Mutating a minibinder against a Methanobacteriaceae polyketide cyclase/dehydrase

The target was a polyketide cyclase/dehydrase from Methanobacteriaceae, possibly a single domain of it: MVNINEGAPVLAKAEIEINAYPDKVWSIITDIESWPQWNPDIKEVTLHGDLKPGTHFQWKAGPGKISSVLQNVEPPTLIAWTGKTMGINAIHVWKIETIDGKTIARSEESWDGLLSRAMHGRLQKMLEESLNSGLKYLKIEAEQ

The starting design was a helical minibinder of 91 residues: SKYEEAKELAEELIELFKKTLEKKNMTKKQEKIVKKTYKFLKKIYKKDLKVVKKEIEEGKLTDKLLKKHKEEFRDVVEDLIDIMKDYIENN

This is the structural model for those sequences.
Amino acid sequence: MVNINEGAPVLAKAEIEINAYPDKVWSIITDIESWPQWNPDIKEVTLHGDLKPGTHFQWKAGPGKISSVLQNVEPPTLIAWTGKTMGINAIHVWKIETIDGKTIARSEESWDGLLSRAMHGRLQKMLEESLNSGLKYLKIEAEQ
Amino acid sequence: SKYEEAKELAEELIELFKKTLEKKNMTKKQEKIVKKTYKFLKKIYKKDLKVVKKEIEEGKLTDKLLKKHKEEFRDVVEDLIDIMKDYIENN
């Protein structure tokens, strides 16, 4: 089980309540090649295999390509992956919980690497905005 | 020295950026963006070398950590080259 790097220079955690069953939220998060359909910040997604640990995928959420590897796929509650781009080493963890009949989606991400250390102040705000935007788009998609 | 090793690789990678993009026919707008990106790359280079120097002074720079510095800077340079090529080709 992989966790975000709590010692990373850039690190954020966010959550949102979603009025949808956890299985629906899970199906949206884990349909990786469909991410551009509901998240306008994501482009060009290619998954190279089955949805399981060790599977690679490439995608864009900015000007550069991101190379990612799935680390955990634990239906319907946990998916995690690594990412490498622009000298950033990322770990991204999604958690889905049911609390008092309500679905809570949590997104946690850490950025290590040269660019993260060199520009941590600017990148911290970017990461926070990215996680919150992603959660909002997920909520909109799941509640339709 | 480990510092000179990191410096030499970084300078080779910066030269690769410059040579790769100088071969492109560019508009004035495209040239401005490429020059701005080059300045950004040099800023990152200087910051990384300061970190390497500090790690040497503190006795913390292992061979593994030096390799990590080199790989991360290479990733920045190679990704920026690809981004600039794509920008020039599509604009």

The binder's helix 2 lay against a largely nonpolar helical patch of the target: Leu114, Leu115, Ala118 and Met119. Helix 3 ran from the target's charged Asp112 and Arg117, past Leu114 and Asn89, to loops carrying Met86, Pro63 and Gly64.

All structures and binding outcomes here were computed, not measured in an experiment. Each mutation was made in the parent sequence, meaning the best binder so far, and judged against it.

1. Asp79 to Val, in helix 3, sharply decreased predicted affinity. The aspartate had rested against the target's Met86 and hydrogen-bonded to its backbone. Valine's side chain cannot make that bond, which may explain why the mutant could not be placed reliably on the target.

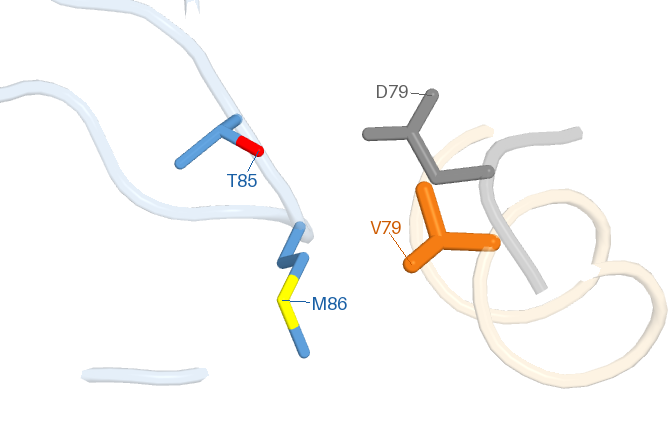
Asp79 to Val beside the target's Thr85 and Met86, with the old side chain gray, the new one orange and target residues blue. Dashes in these pictures mark polar contacts in a single prediction; some don't hold up in repeat predictions, and the text doesn't count them.

2. Gln30 to His, in helix 2, was predicted to boost binding. Neither residue made lasting contact with the target, so the contacts did not explain the gain. His30 joined the parent sequence.

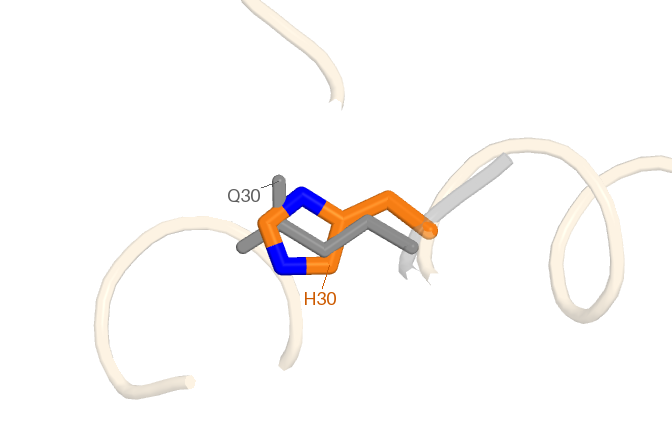
Gln30 to His, with no target residue near enough to draw.

3. With Leu16 to Lys, in helix 1, predicted affinity decreased greatly. The leucine had no stable contact with the target, yet the mutant lacked a dependable binding mode. A charge in place of a nonpolar side chain may have disturbed the packing of the binder's own helices.

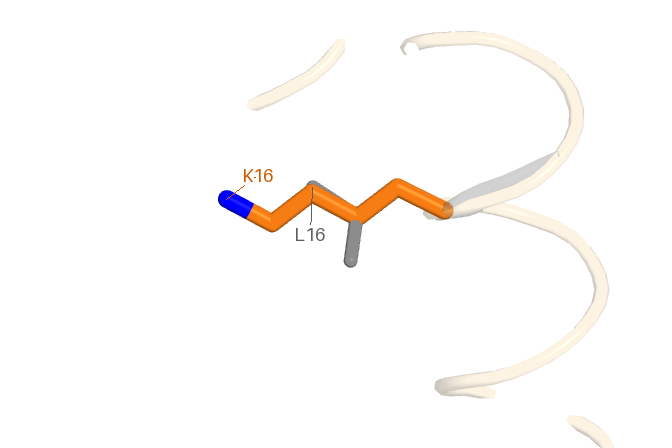
Leu16 to Lys, overlaid on the parent's pose, with no target residue nearby.

4. Glu72 to Phe, in helix 3, was predicted to diminish binding severely. The glutamate had touched the target's Gly113 and Leu114, hydrogen-bonded to Asn89 and the Leu114 backbone, and formed a salt bridge with Arg117. No trustworthy complex emerged for the mutant, whose bulky, nonpolar ring probably suited this polar spot poorly.

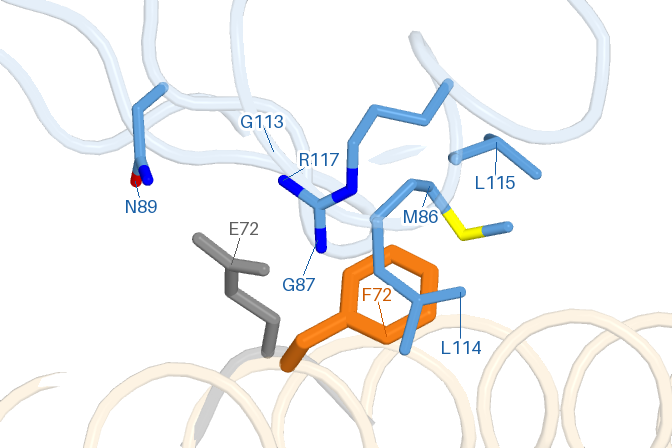
Glu72 to Phe, overlaid on the parent's pose, near the target's Asn89, Gly113, Leu114 and Arg117.

5. Val76 to Ala, in helix 3, brought a large decrease in predicted affinity. In the parent sequence, the valine sat against the target's Met86. Alanine was probably too short to fill that space, and the binder's placement became uncertain.

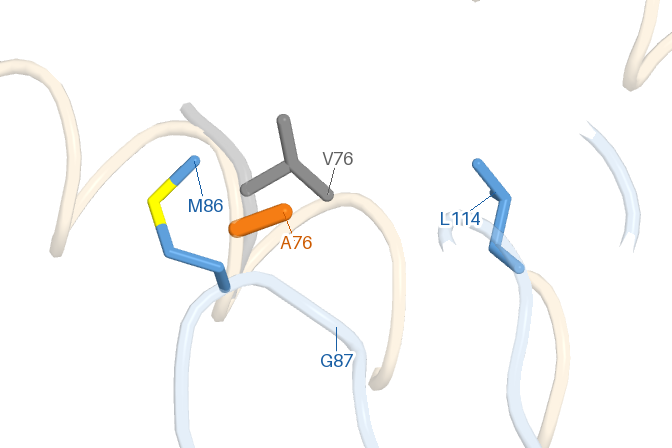
Val76 to Ala, overlaid on the parent's pose, with the target's Met86, Gly87 and Leu114.

6. Ile83 to Thr, in helix 3, decreased predicted affinity. Isoleucine had covered the target's Pro63 and Gly64, whereas the smaller, more polar threonine reached only Pro63. The binder's Asp86 gained a salt bridge with the target's Lys60, but binder Lys68 lost its bridge to Asp112, and binder Glu72 lost its hydrogen bonds to Asn89 and Leu114. These distant losses may have contributed to the decrease.

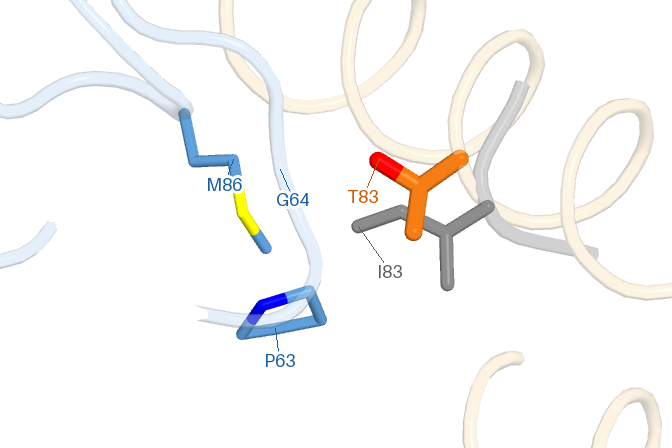
Ile83 to Thr, with the target's Pro63, Gly64 and Met86.

7. Glu72 to Tyr decreased predicted affinity steeply. Tyrosine can hydrogen-bond through its hydroxyl, but the mutant found no convincing position on the target. As with phenylalanine, the ring was probably too large for the space beside the target's Asn89 and Leu114.

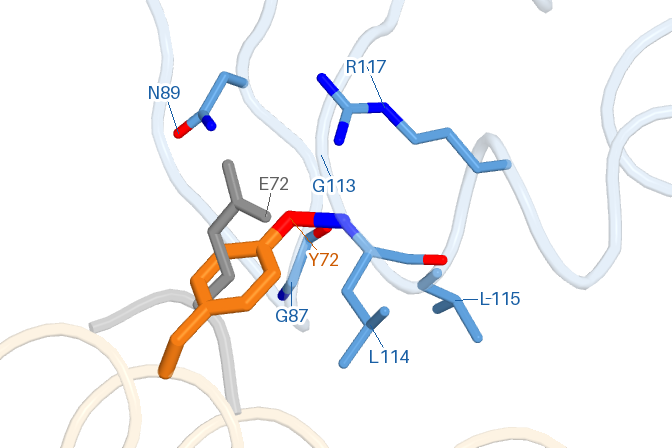
Glu72 to Tyr, near the target's Asn89, Gly113, Leu114 and Arg117.

8. Phe73 to Met, in helix 3, increased predicted affinity. Both side chains touched the target's Leu114, and the new contacts arose elsewhere: binder Ile44 met Ala118, binder Tyr45 met Leu114, and binder His69 hydrogen-bonded to Arg117. Replacing a rigid ring with a flexible chain may have let both helices settle around the target's leucine. Met73 was carried forward alongside His30.

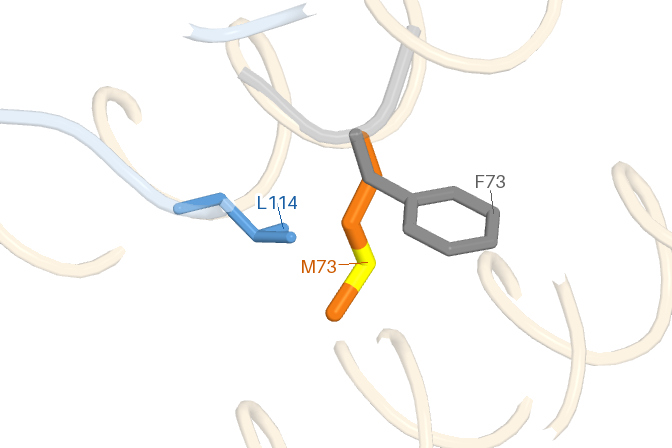
Phe73 to Met, beside the target's Leu114.

9. Asp48 to Gln, in helix 2, was predicted to diminish binding. In the parent sequence, the aspartate touched the target's Leu114 and formed a salt bridge with Arg117. Glutamine kept the Leu114 contact but offered the arginine only a hydrogen bond. Binder His69 also lost its bond to Arg117, and binder Glu72 came near the target's like-charged Asp112. The mutation apparently gave up a charge pair without adding packing in return.

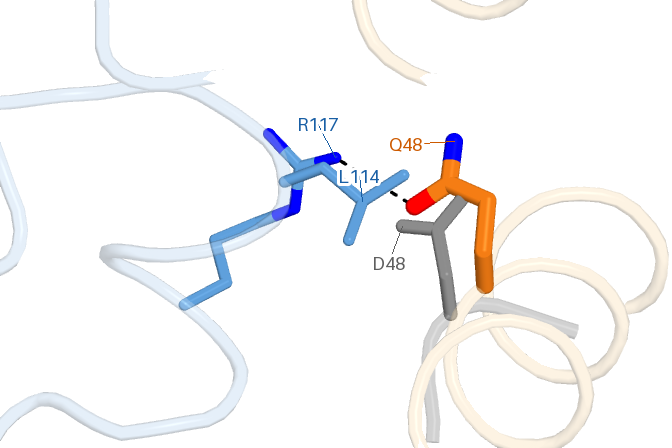
Asp48 to Gln, with the target's Leu114 and Arg117.

10. Asp79 to Glu caused a large decrease in predicted affinity. Glutamate kept the charge and still touched the target's Met86, but lost the hydrogen bond to its backbone. Together with the valine mutant, this suggested that the position needed a hydrogen-bond acceptor at just the reach of aspartate.

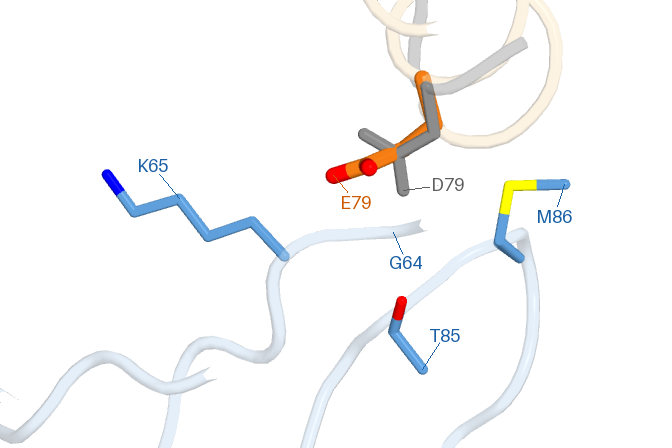
Asp79 to Glu, with the target's Gly64, Lys65, Thr85 and Met86.

11. Glu72 to Lys was predicted to diminish binding greatly, and no reliable bound arrangement emerged. Lysine could not accept the hydrogen bonds that glutamate had received, and its long, positive side chain may have been repelled by the target's Arg117.

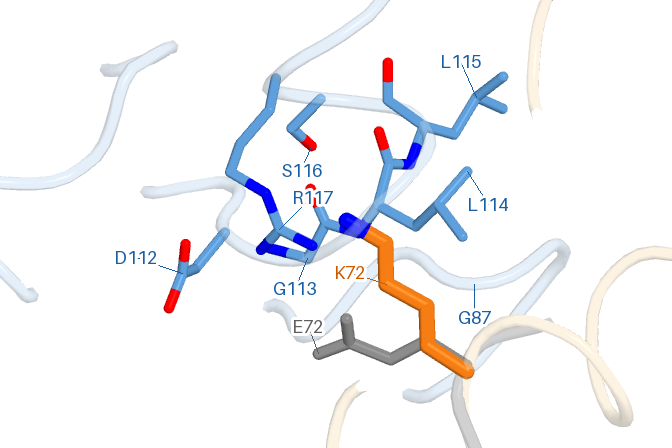
Glu72 to Lys, overlaid on the parent's pose, near the target's Asp112, Gly113, Leu114 and Arg117.

12. Asp48 to Phe left predicted affinity about the same. The salt bridge to the target's Arg117 gave way to packing across Leu114, Leu115 and Ala118, and binder Val51 gained contacts with Leu114, Arg117 and Ala118. However, binder Phe40 left the target's Met119, and binder Ile44 left Leu114 and Ala118. Gains and losses seemed to cancel, and the mutation was not kept.

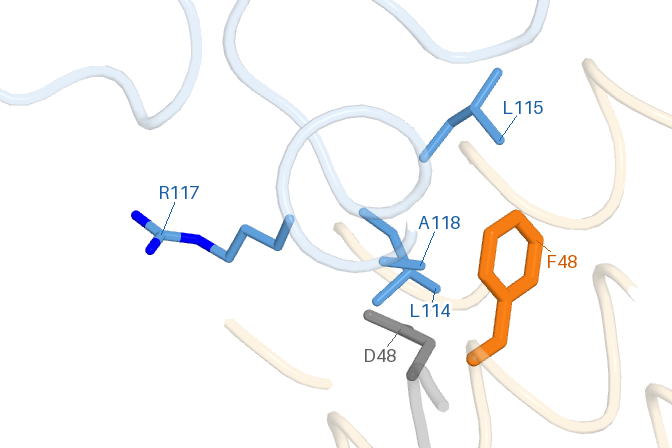
Asp48 to Phe, with the target's Leu114, Leu115, Arg117 and Ala118.

13. Asp48 to Met was predicted to boost binding. Methionine also gave up the salt bridge, lying instead against the target's Leu114 and Leu115. Binder Val51, Phe40 and Ile44 gained and lost the same contacts as with phenylalanine, so the contacts alone did not explain the advantage. The flexible chain may simply have fitted the leucines more comfortably. Met48 entered the parent sequence.

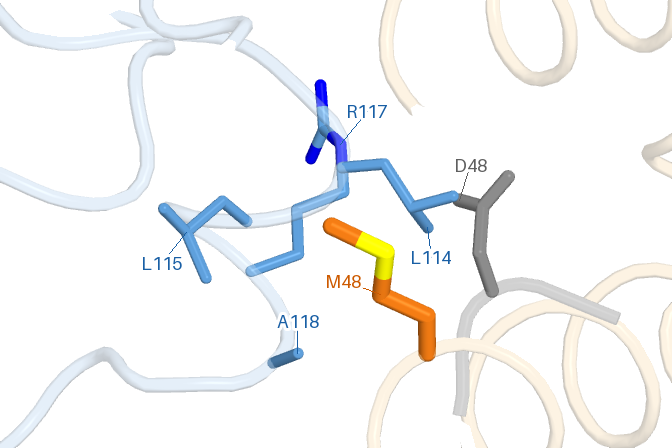
Asp48 to Met, with the target's Leu114, Leu115, Arg117 and Ala118.

14. Glu89 to Lys, near the end of the binder's helix 3, made no appreciable difference to predicted affinity. Neither residue engaged the target consistently, which probably explained why a charge reversal was tolerated. The parent sequence kept its glutamate.

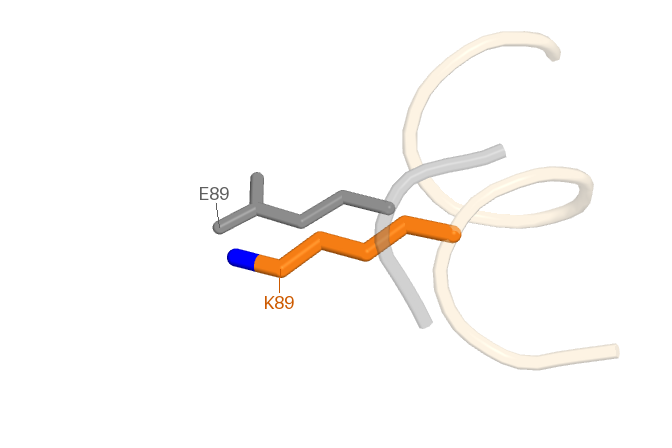
Glu89 to Lys, with no target residue within drawing range.

15. After Glu72 to Thr, predicted affinity held about steady. By now the glutamate touched the target's Gly87 and Gly113 and hydrogen-bonded to Asn89 and the Leu114 backbone, without its earlier salt bridge. Threonine made neither bond but touched Gly87 and Leu114. Binder Asp75 also reached Gly87, while binder Val52 and Met73 lost contact with Leu114. The hydrogen bonds thus seemed dispensable here, at least with a compact replacement. Glu72 was retained.

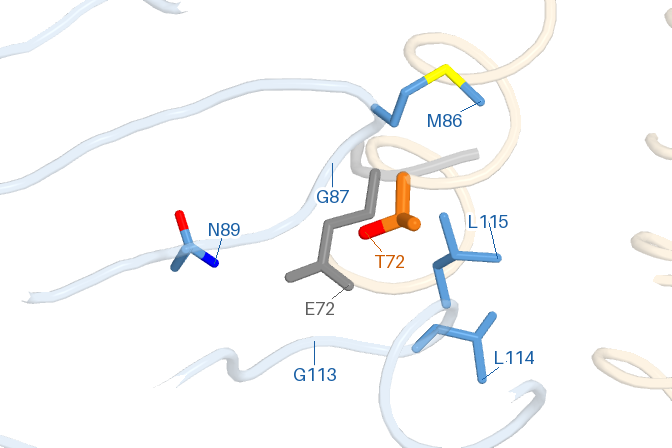
Glu72 to Thr, near the target's Gly87, Asn89, Gly113 and Leu114.

16. Ile83 to Thr, repeated in the current parent sequence, left predicted affinity essentially unchanged and was not adopted. Threonine again kept the target's Pro63 and lost Gly64, but this time no distant bonds broke. The cost of a mutation evidently depended on the surrounding sequence.

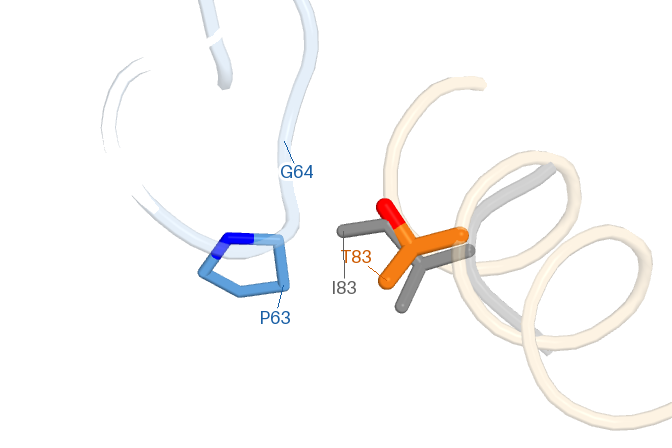
Ile83 to Thr, with the target's Pro63 and Gly64.

17. Val51 to Met, in helix 2, decreased predicted affinity. Methionine reached the same target residues as valine (Leu114, Arg117 and Ala118), while binder Met73 lost its contact with Leu114. The longer chain may have crowded a patch that was already filled.

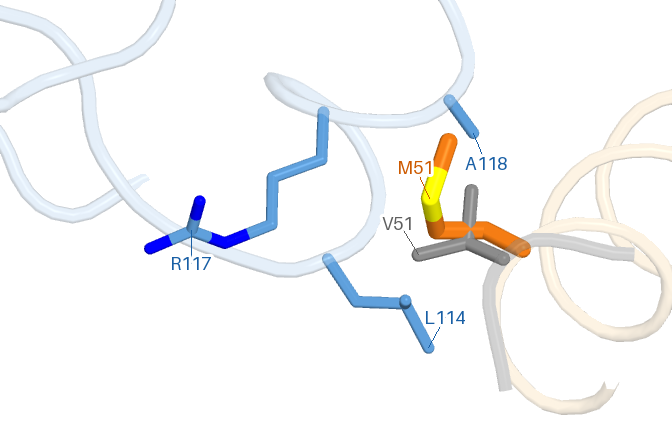
Val51 to Met, with the target's Leu114, Arg117 and Ala118.

The best design combined Gln30 to His, Phe73 to Met and Asp48 to Met. Its interface was modelled with confidence, and its predicted binding was far better than that of the starting design.

Final sequence: SKYEEAKELAEELIELFKKTLEKKNMTKKHEKIVKKTYKFLKKIYKKMLKVVKKEIEEGKLTDKLLKKHKEEMRDVVEDLIDIMKDYIENN

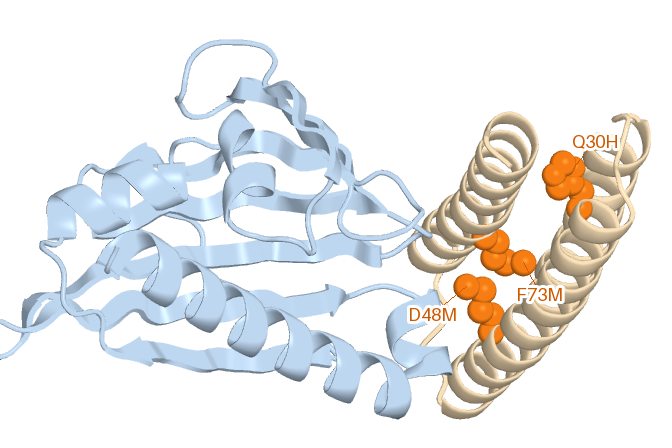
The final complex, with the target pale blue, the binder pale orange and side chains that differ from the start as orange spheres.

The predictions favored a nonpolar cradle around the target's Leu114 and Leu115, built from binder Ile44, Met48, Val51, Val52 and Met73, with His69 alongside. Flexible methionine did best among the residues tried at 48 and 73, while compact valine did better at 51. At the target's Met86, the favored design packed binder Val76 and Leu80 against it and used Asp79 to hydrogen-bond to the backbone. Farther along, binder Ile83 covered the target's Pro63 and Gly64, and binder Asp86 paired with the target's Lys60. Between the two main patches, binder position 72 suited glutamate or, in the final background, the small, polar threonine.

The predictions argued against aromatic rings or lysine at binder position 72, shortening Val76, and replacing Asp79, even with glutamate. They also disfavored glutamine at 48 and, away from the interface, lysine at 16. Threonine at 83 was tolerated in only one of its backgrounds, leaving isoleucine the safer choice.